# Nanobody design review: an IS891/IS1136/IS1341 transposase domain-containing protein

The target is a transposase IS891/IS1136/IS1341 domain-containing protein, and the sequence used here may be one domain of it. The site is a helical surface that mixes charged, polar and hydrophobic side chains.

Target sequence: MLIEISNGELVDKVSILEIKNKKIAQKEKRKNVEKEYTYLKKKMKIIGIRSQSKEYKNLFEINLKIWNLEDKIRQIEKKKNFGNEFINLARSIYFQNDKRAILKKQINIKTNSLFSEEKELPNYK

Starting nanobody (VHH, 119 residues): EVQLVESGGGLVQAGGSLRLSCAASGFISTLDIVGWYRQAPGKQRVVVASIFGETVTKYPDSVKGRFTISRDNAKNTVYLQMNSLKPEDTAVYYCAKEDDDGLGNNFHWGQGTQVTVSS

Predicted starting complex, target first:
Amino acid sequence: MLIEISNGELVDKVSILEIKNKKIAQKEKRKNVEKEYTYLKKKMKIIGIRSQSKEYKNLFEINLKIWNLEDKIRQIEKKKNFGNEFINLARSIYFQNDKRAILKKQINIKTNSLFSEEKELPNYK
Amino acid sequence: EVQLVESGGGLVQAGGSLRLSCAASGFISTLDIVGWYRQAPGKQRVVVASIFGETVTKYPDSVKGRFTISRDNAKNTVYLQMNSLKPEDTAVYYCAKEDDDGLGNNFHWGQGTQVTVSS
Repeated sequence: MLIEISNGELVDKVSILEIKNKKIAQKEKRKNVEKEYTYLKKKMKIIGIRSQSKEYKNLFEINLKIWNLEDKIRQIEKKKNFGNEFINLARSIYFQNDKRAILKKQINIKTNSLFSEEKELPNYK
Repeated sequence: EVQLVESGGGLVQAGGSLRLSCAASGFISTLDIVGWYRQAPGKQRVVVASIFGETVTKYPDSVKGRFTISRDNAKNTVYLQMNSLKPEDTAVYYCAKEDDDGLGNNFHWGQGTQVTVSS
């Protein structure tokens, strides 16, 4: 089944797959990630975004920060330590996700994306 | 560790313009939010402009269309262009940048610069 996604969502997913390739320890899981990564990277090139593009690097850096924050908060969750450190990590994740949404929107604008997935899609009108 | 120094404040007549500068002692990432805030006597400090990346800006309605934030990353400097100034714009103006401590929750503040708009 195929669905249309925004160009920002495509670039975001490729950056996350690159992080997974570097972070996931299980070889079998990495194989699945690499297959999807290779396929979607070709699609990203078609829209004019490459791994060296500023837009990709910015989104990769934000997603890597979110990955590390989520890893830390899950470690604290396992210990059931819900003090100030947990609260600060949760707030950091929200702030970084807001930046991620902005970066995806900028990619949509730059590449003349057909769709924007930040919220509703009222703009067909 | 990064220090922010505001400059460009002063006395100006209503309807006039001022340009504030915020010089940073070190690198400001384009992924850090940088903003200008103001505090009038007896009031809370409030945001008047913020920028993310090179071009994503936000302004409250009270200054929209009159104030413009910009940044020059090569100079580690952030600017606030203030036009059509009104007496109610009188305040101490502060530059603030997102703290790069890996958590992203805190802002690093400058010392402030006084802006006084006379009638």

All structures and binding changes here are computed predictions, not lab measurements. Numbering is sequential along each chain and follows no antibody scheme.

In the starting design, CDR1 residue L31 rests against target N58, E61 and I62, while F52 in CDR2 covers target K99, I102 and L103. From CDR3, E98 forms a salt bridge with target K99. Mutations always refer to the binder.

## CDR3 and CDR1

With T55S in CDR2 and L103V in CDR3, the binder is expected to bind about as tightly as the start. Either side chain at position 55 only grazes target Q106. V103 loses the backbone hydrogen bond that leucine makes to target S92, at no evident net cost. The starting design remains the current lead.

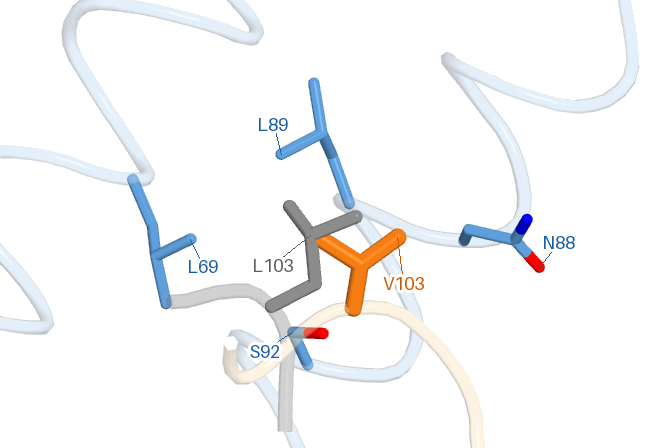
L103V beside target L69, N88, L89 and S92, with the old side chain in gray, the new one in orange and target residues in blue. Dashes in these pictures mark polar contacts in a single prediction; the text counts only contacts that most of the models share.

The G102V form is predicted to grip the target far less tightly. G102 in CDR3 only brushes target L69, yet the valine design cannot be placed reliably. The loop may need glycine's small size or backbone freedom.

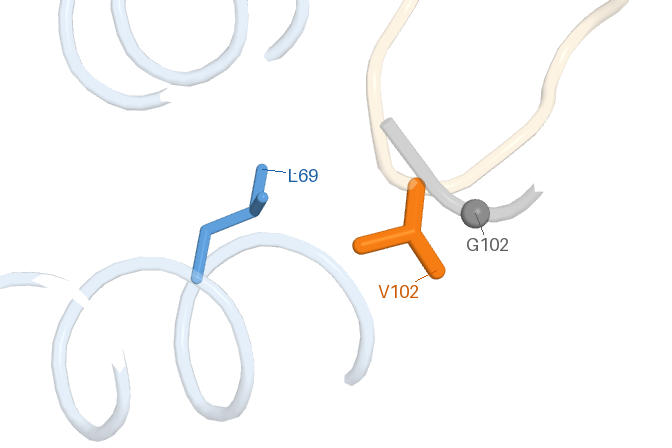
G102V with target L69.

D32N, in CDR1, moves predicted binding upward. The aspartate lies at the edge of target K99, whereas the asparagine has no consistent target partner. Elsewhere, binder G102 gains a backbone hydrogen bond to target Q96, so the benefit may be indirect, through loop positioning. This design becomes the current lead.

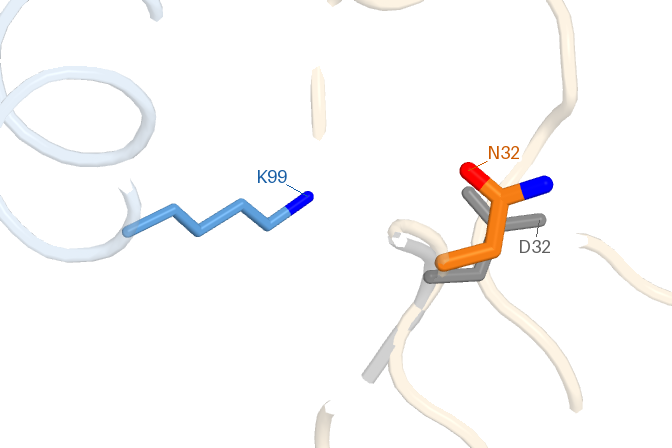
D32N with target K99.

## CDR2 and CDR3

Together, F52Y and G102R lower predicted affinity. The binder adopts a different pose, with Y52 leaving the patch around target K99 for I73, A90, I93 and Y94. R102 gives up glycine's bond to target Q96 and forms salt bridges with target E70 and D71, but also sits near the like charge of target R74. These new pairings apparently fail to make up for the original site.

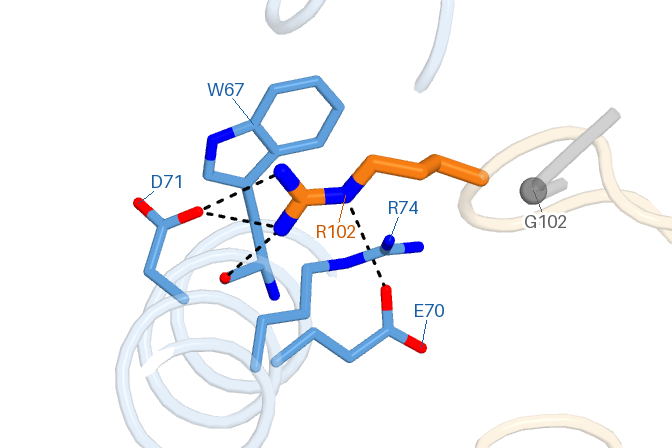
G102R with target W67, E70, D71 and R74, the old binder laid onto the new pose.

Owing to G53L and G104V, the modelled complex strengthens. Where glycine has no steady partner, L53 meets target L103. V104 turns a glancing contact into packing against target N88, R91, S92 and F95, with a backbone hydrogen bond to S92. Both plausibly fill unused space, though their contributions cannot be separated.

The pose also shifts. Binder N32 and D100 gain hydrogen bonds to target K65, and E98 gains one to target Q96, while losses include the salt bridge from E54 to target K54. Both mutations join D32N in the current lead.

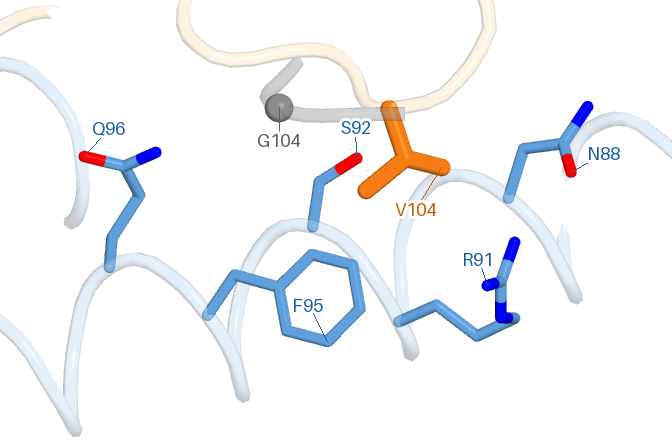
G104V with target N88, R91, S92, F95 and Q96.

With L53Y and V56W in CDR2, the binder is expected to bind less tightly. Y53 keeps target L103, reaches target Q106 and hydrogen-bonds to target N58. W56 lies on target I102, as valine does. The contacts alone do not explain the decline.

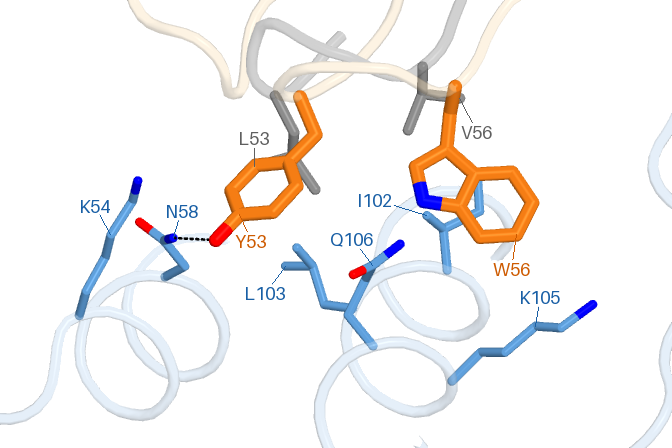
L53Y and V56W with target K54, N58, I102, L103, K105 and Q106.

## The middle of CDR3

The design carrying D100Y and G102Y has a weaker predicted grip. Y100 leans on target K65 in place of a backbone hydrogen bond, and Y102 loses glycine's bond to target Q96, only skimming target S92. Binder N32 and E98 also lose their hydrogen bonds to target K65 and Q96, suggesting that the added bulk disturbs this polar network.

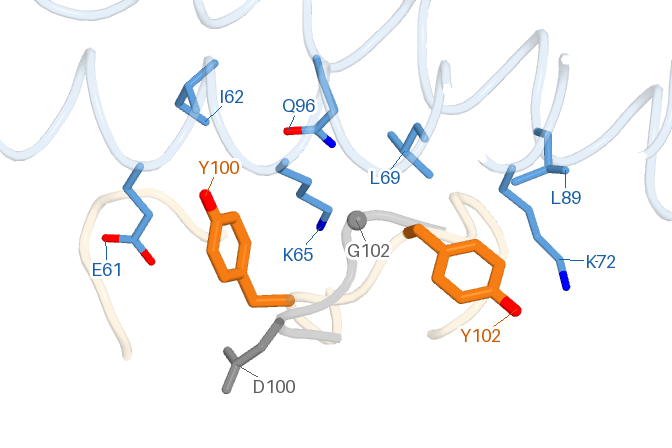
D100Y and G102Y with target residues including K65, L69 and Q96.

For V104P, the direction of predicted binding is downward. Proline retains valine's contact with target R91, S92 and F95, but loses target N88 and the backbone hydrogen bond to S92. Its rigid ring and missing amide hydrogen are plausible causes. The hydrogen bonds from binder N32 and E98 again disappear.

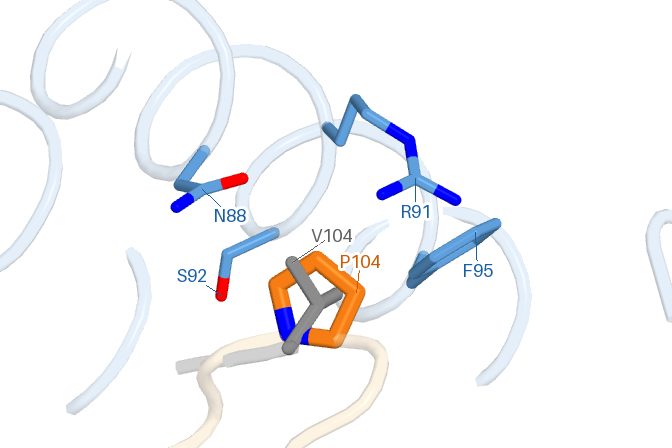
V104P with target N88, R91, S92 and F95.

D101E leaves predicted affinity about unchanged. Aspartate scarcely reaches target L69, while the longer glutamate forms a salt bridge with target K72. Lost packing between binder V56 and target I102, and between binder L103 and target L89, may offset that gain. The mutation is not carried forward.

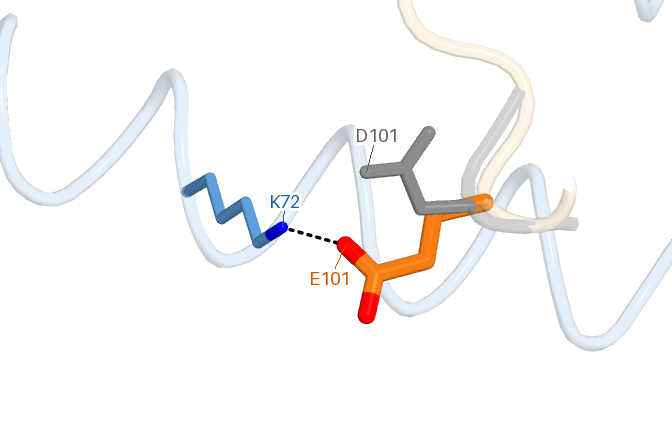
D101E with target K72.

## The loops around target N58, F95 and K99

With L31Y and G102S, the modelled complex weakens sharply. In the current lead, L31 nestles against target N58, E61, I62 and L103, and the G102 backbone bonds to target Q96. The new design has no dependable pose. Tyrosine might crowd its site, but losing the glycine could be enough.

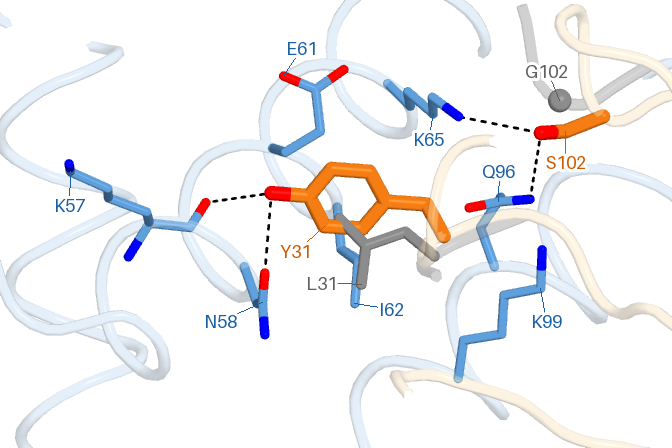
L31Y and G102S with target residues including N58, E61, I62 and Q96.

Given L31N and the CDR2 mutation K58E, the binder is expected to hold less tightly. N31 adds hydrogen bonds to target N58 and E61 but loses leucine's contact with target L103. Binder position 58 stays peripheral, near target N123. The cost of stripping water from a polar amide may outweigh its new bonds, although neither mutation is tested alone.

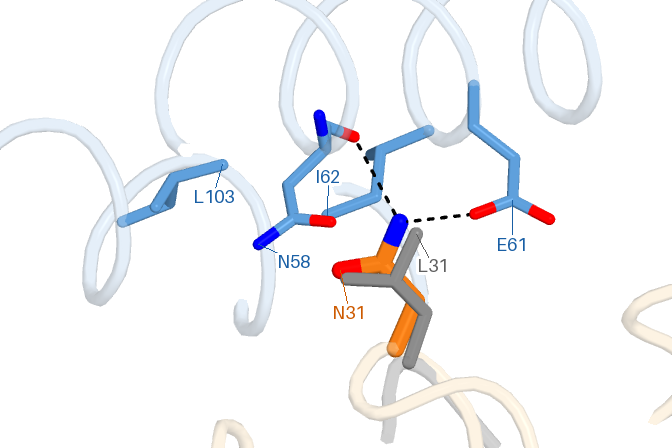
L31N with target N58, E61, I62 and L103.

The I33E and L53W form is predicted to grip far less tightly. E33 adds a salt bridge to isoleucine's packing with target K99, and W53 spreads beyond target L103 to K54, N58 and Q106. However, the backbone hydrogen bonds from binder L31 to target K99 and from binder D100 to target K65 vanish. A partly buried charge, a large ring or both may displace the loops.

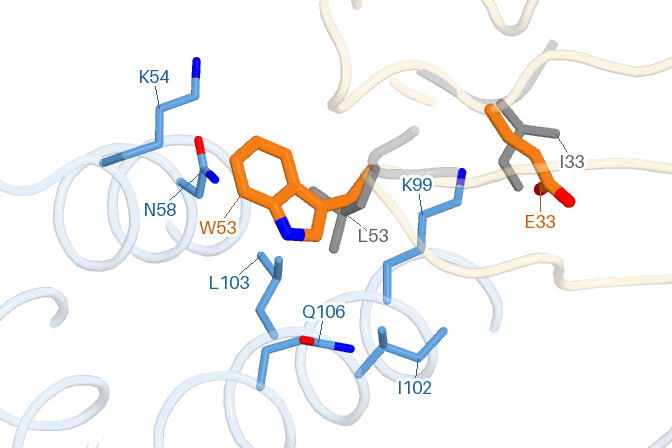
I33E and L53W with target K54, N58, K99, I102, L103 and Q106.

V104E sends predicted binding downward. Glutamate forms a salt bridge with target R91 and keeps the backbone bond to target S92, but of valine's packing partners only target F95 remains. Read alongside proline, this suggests that the position benefits from both compact packing and the backbone bond.

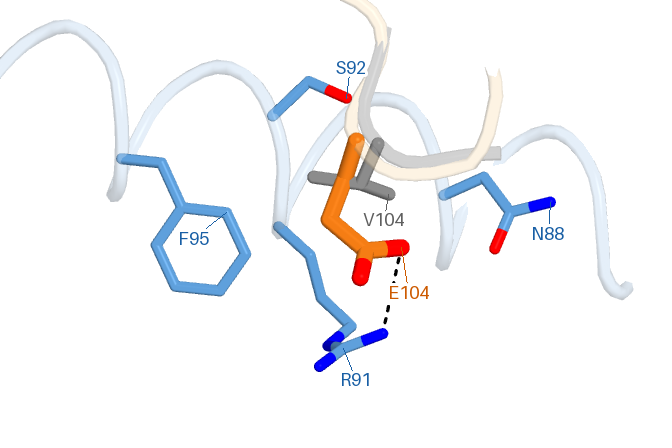
V104E with target N88, R91, S92 and F95.

Combining L53H with G102Y lowers predicted affinity. H53 keeps target L103 and adds target Q106 and a hydrogen bond to target N58. Y102 exchanges the backbone bond to target Q96 for a bond to target E61 and packing against target K65 and Q96. Meanwhile, binder L103 leaves target L69 and L89, so CDR3 may be seated less well.

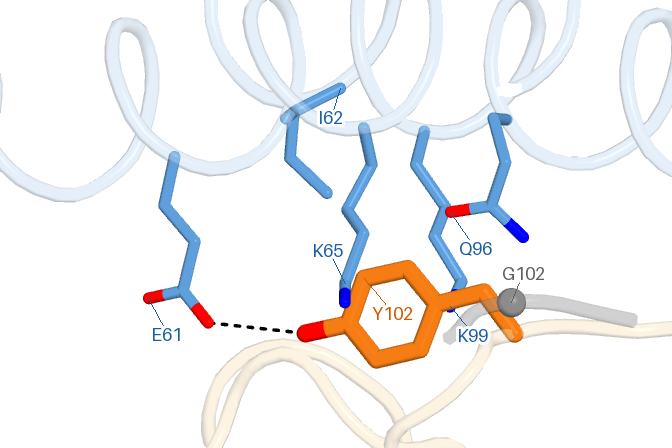
G102Y with target E61, I62, K65, Q96 and K99.

Owing to L31P and F52Y, the modelled complex strengthens. P31 releases target L103 but preserves leucine's packing with target N58, E61 and I62 and its backbone bond to target K99. Y52 keeps phenylalanine's contacts with target K99 and I102 and adds a hydrogen bond to the K99 backbone.

Nearby, binder S29 and T30 gain hydrogen bonds to target E61 and N58, respectively, though CDR3 sheds some contacts. Proline may steady CDR1 while the tyrosine hydroxyl anchors CDR2, but neither can take sole credit. Both enter the current lead.

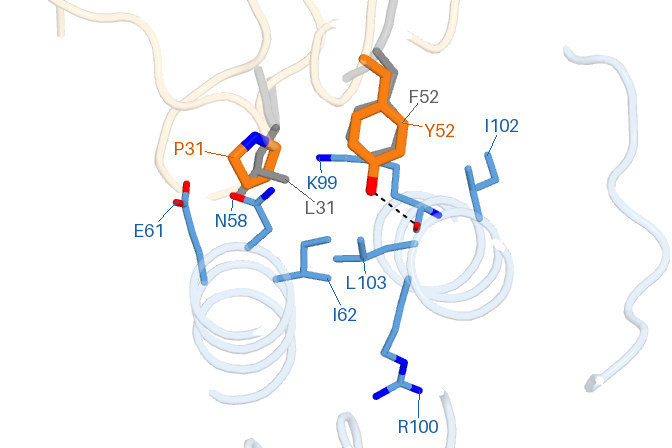
L31P and F52Y with target N58, E61, I62, K99, R100, I102 and L103.

## CDR3 along target N88 to K99

With E98A and N105T, the binder is expected to bind far less tightly. In the current lead, E98 touches target F95, hydrogen-bonds to target Q96 and pairs with target K99, while N105 hydrogen-bonds to target N88 and R91. The mutant yields no trustworthy pose, plausibly because the shorter side chains cannot maintain one or both anchors.

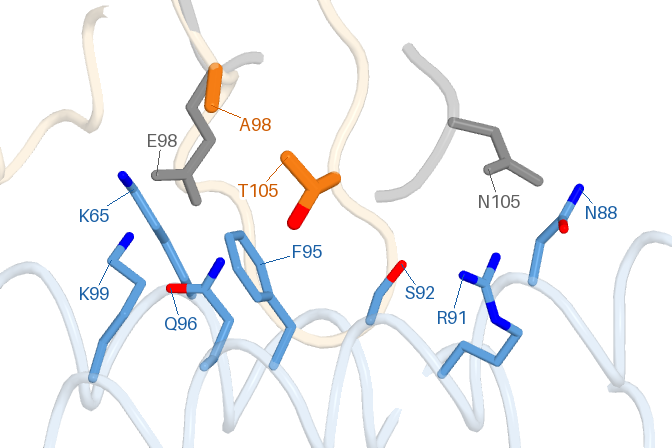
E98A and N105T laid onto the earlier design's pose, with target residues including N88, R91, F95, Q96 and K99.

The G102L form has a much weaker predicted grip. Glycine lightly touches target K65, L69, S92 and Q96, whereas leucine presses against K65 and Q96. Binder E98 loses target F95, and N105 loses target N88. As with valine, a side chain here seems to compromise the surrounding loop.

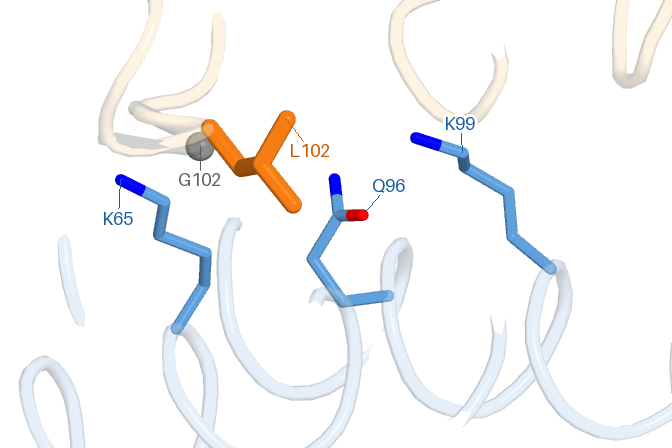
G102L with target K65, Q96 and K99.

## CDR1 and CDR2 beside target N58 and E61

For S29L with L53I, predicted binding falls steeply. Leucine cannot reproduce the serine hydroxyl's ability to hydrogen-bond with target E61, and beta-branched isoleucine may fit less well than L53 against target N58 and L103. Without a reliable pose for this design, both explanations remain tentative.

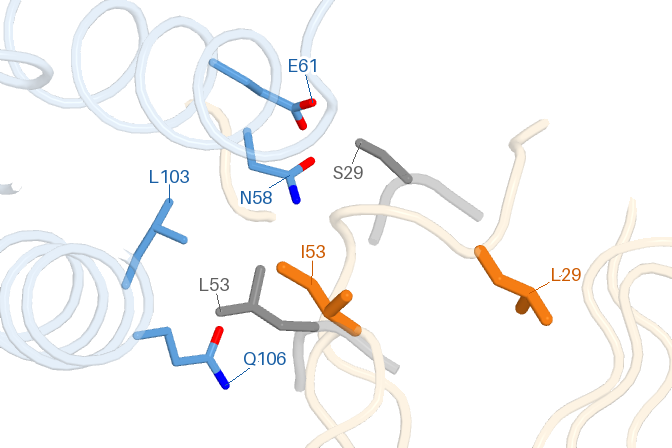
S29L and L53I laid onto the earlier design's pose, with target N58, E61, L103 and Q106.

## The whole interface

The best design carries L31P, D32N, F52Y, G53L and G104V. It ranks far above the start in predicted binding, and its interface is modelled with confidence.

Final sequence: EVQLVESGGGLVQAGGSLRLSCAASGFISTPNIVGWYRQAPGKQRVVVASIYLETVTKYPDSVKGRFTISRDNAKNTVYLQMNSLKPEDTAVYYCAKEDDDGLVNNFHWGQGTQVTVSS

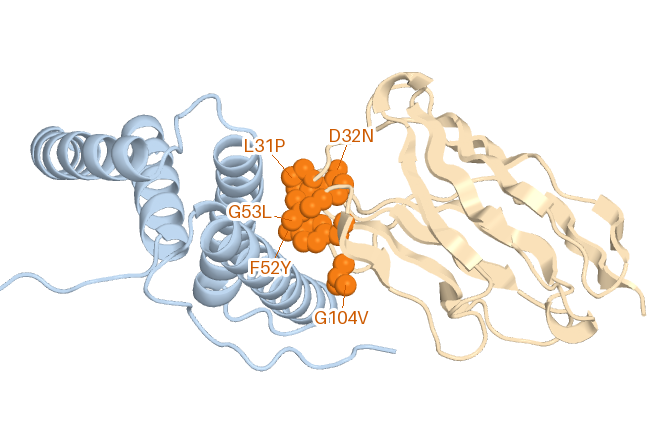
The final complex, with the target in pale blue, the binder in pale orange and side chains that differ from the start as orange spheres.

The predictions favor a binder that surrounds target K99, using an acid at binder position 98, a hydrophobic side chain at 33, tyrosine at 52 and a backbone hydrogen bond from 31. Along target N58 to K65, they favor compact, nonpolar P31 flanked by the neutral hydrogen-bonding residues S29, T30 and N32. Moderately sized aliphatic side chains suit the neighboring patches: binder L53 against target L103, and V104 against target R91 and S92, with N105 supplying polar contacts beside it.

The predictions also favor keeping binder G102, since every design that replaces it ranks lower. Proline and glutamate are best avoided at 104. Aromatic rings or isoleucine at 53, tyrosine or asparagine at 31, and glutamate at 33 also look unfavorable, though each appears only alongside another mutation. An added salt bridge is not expected to help when it comes at the expense of existing packing or backbone hydrogen bonds.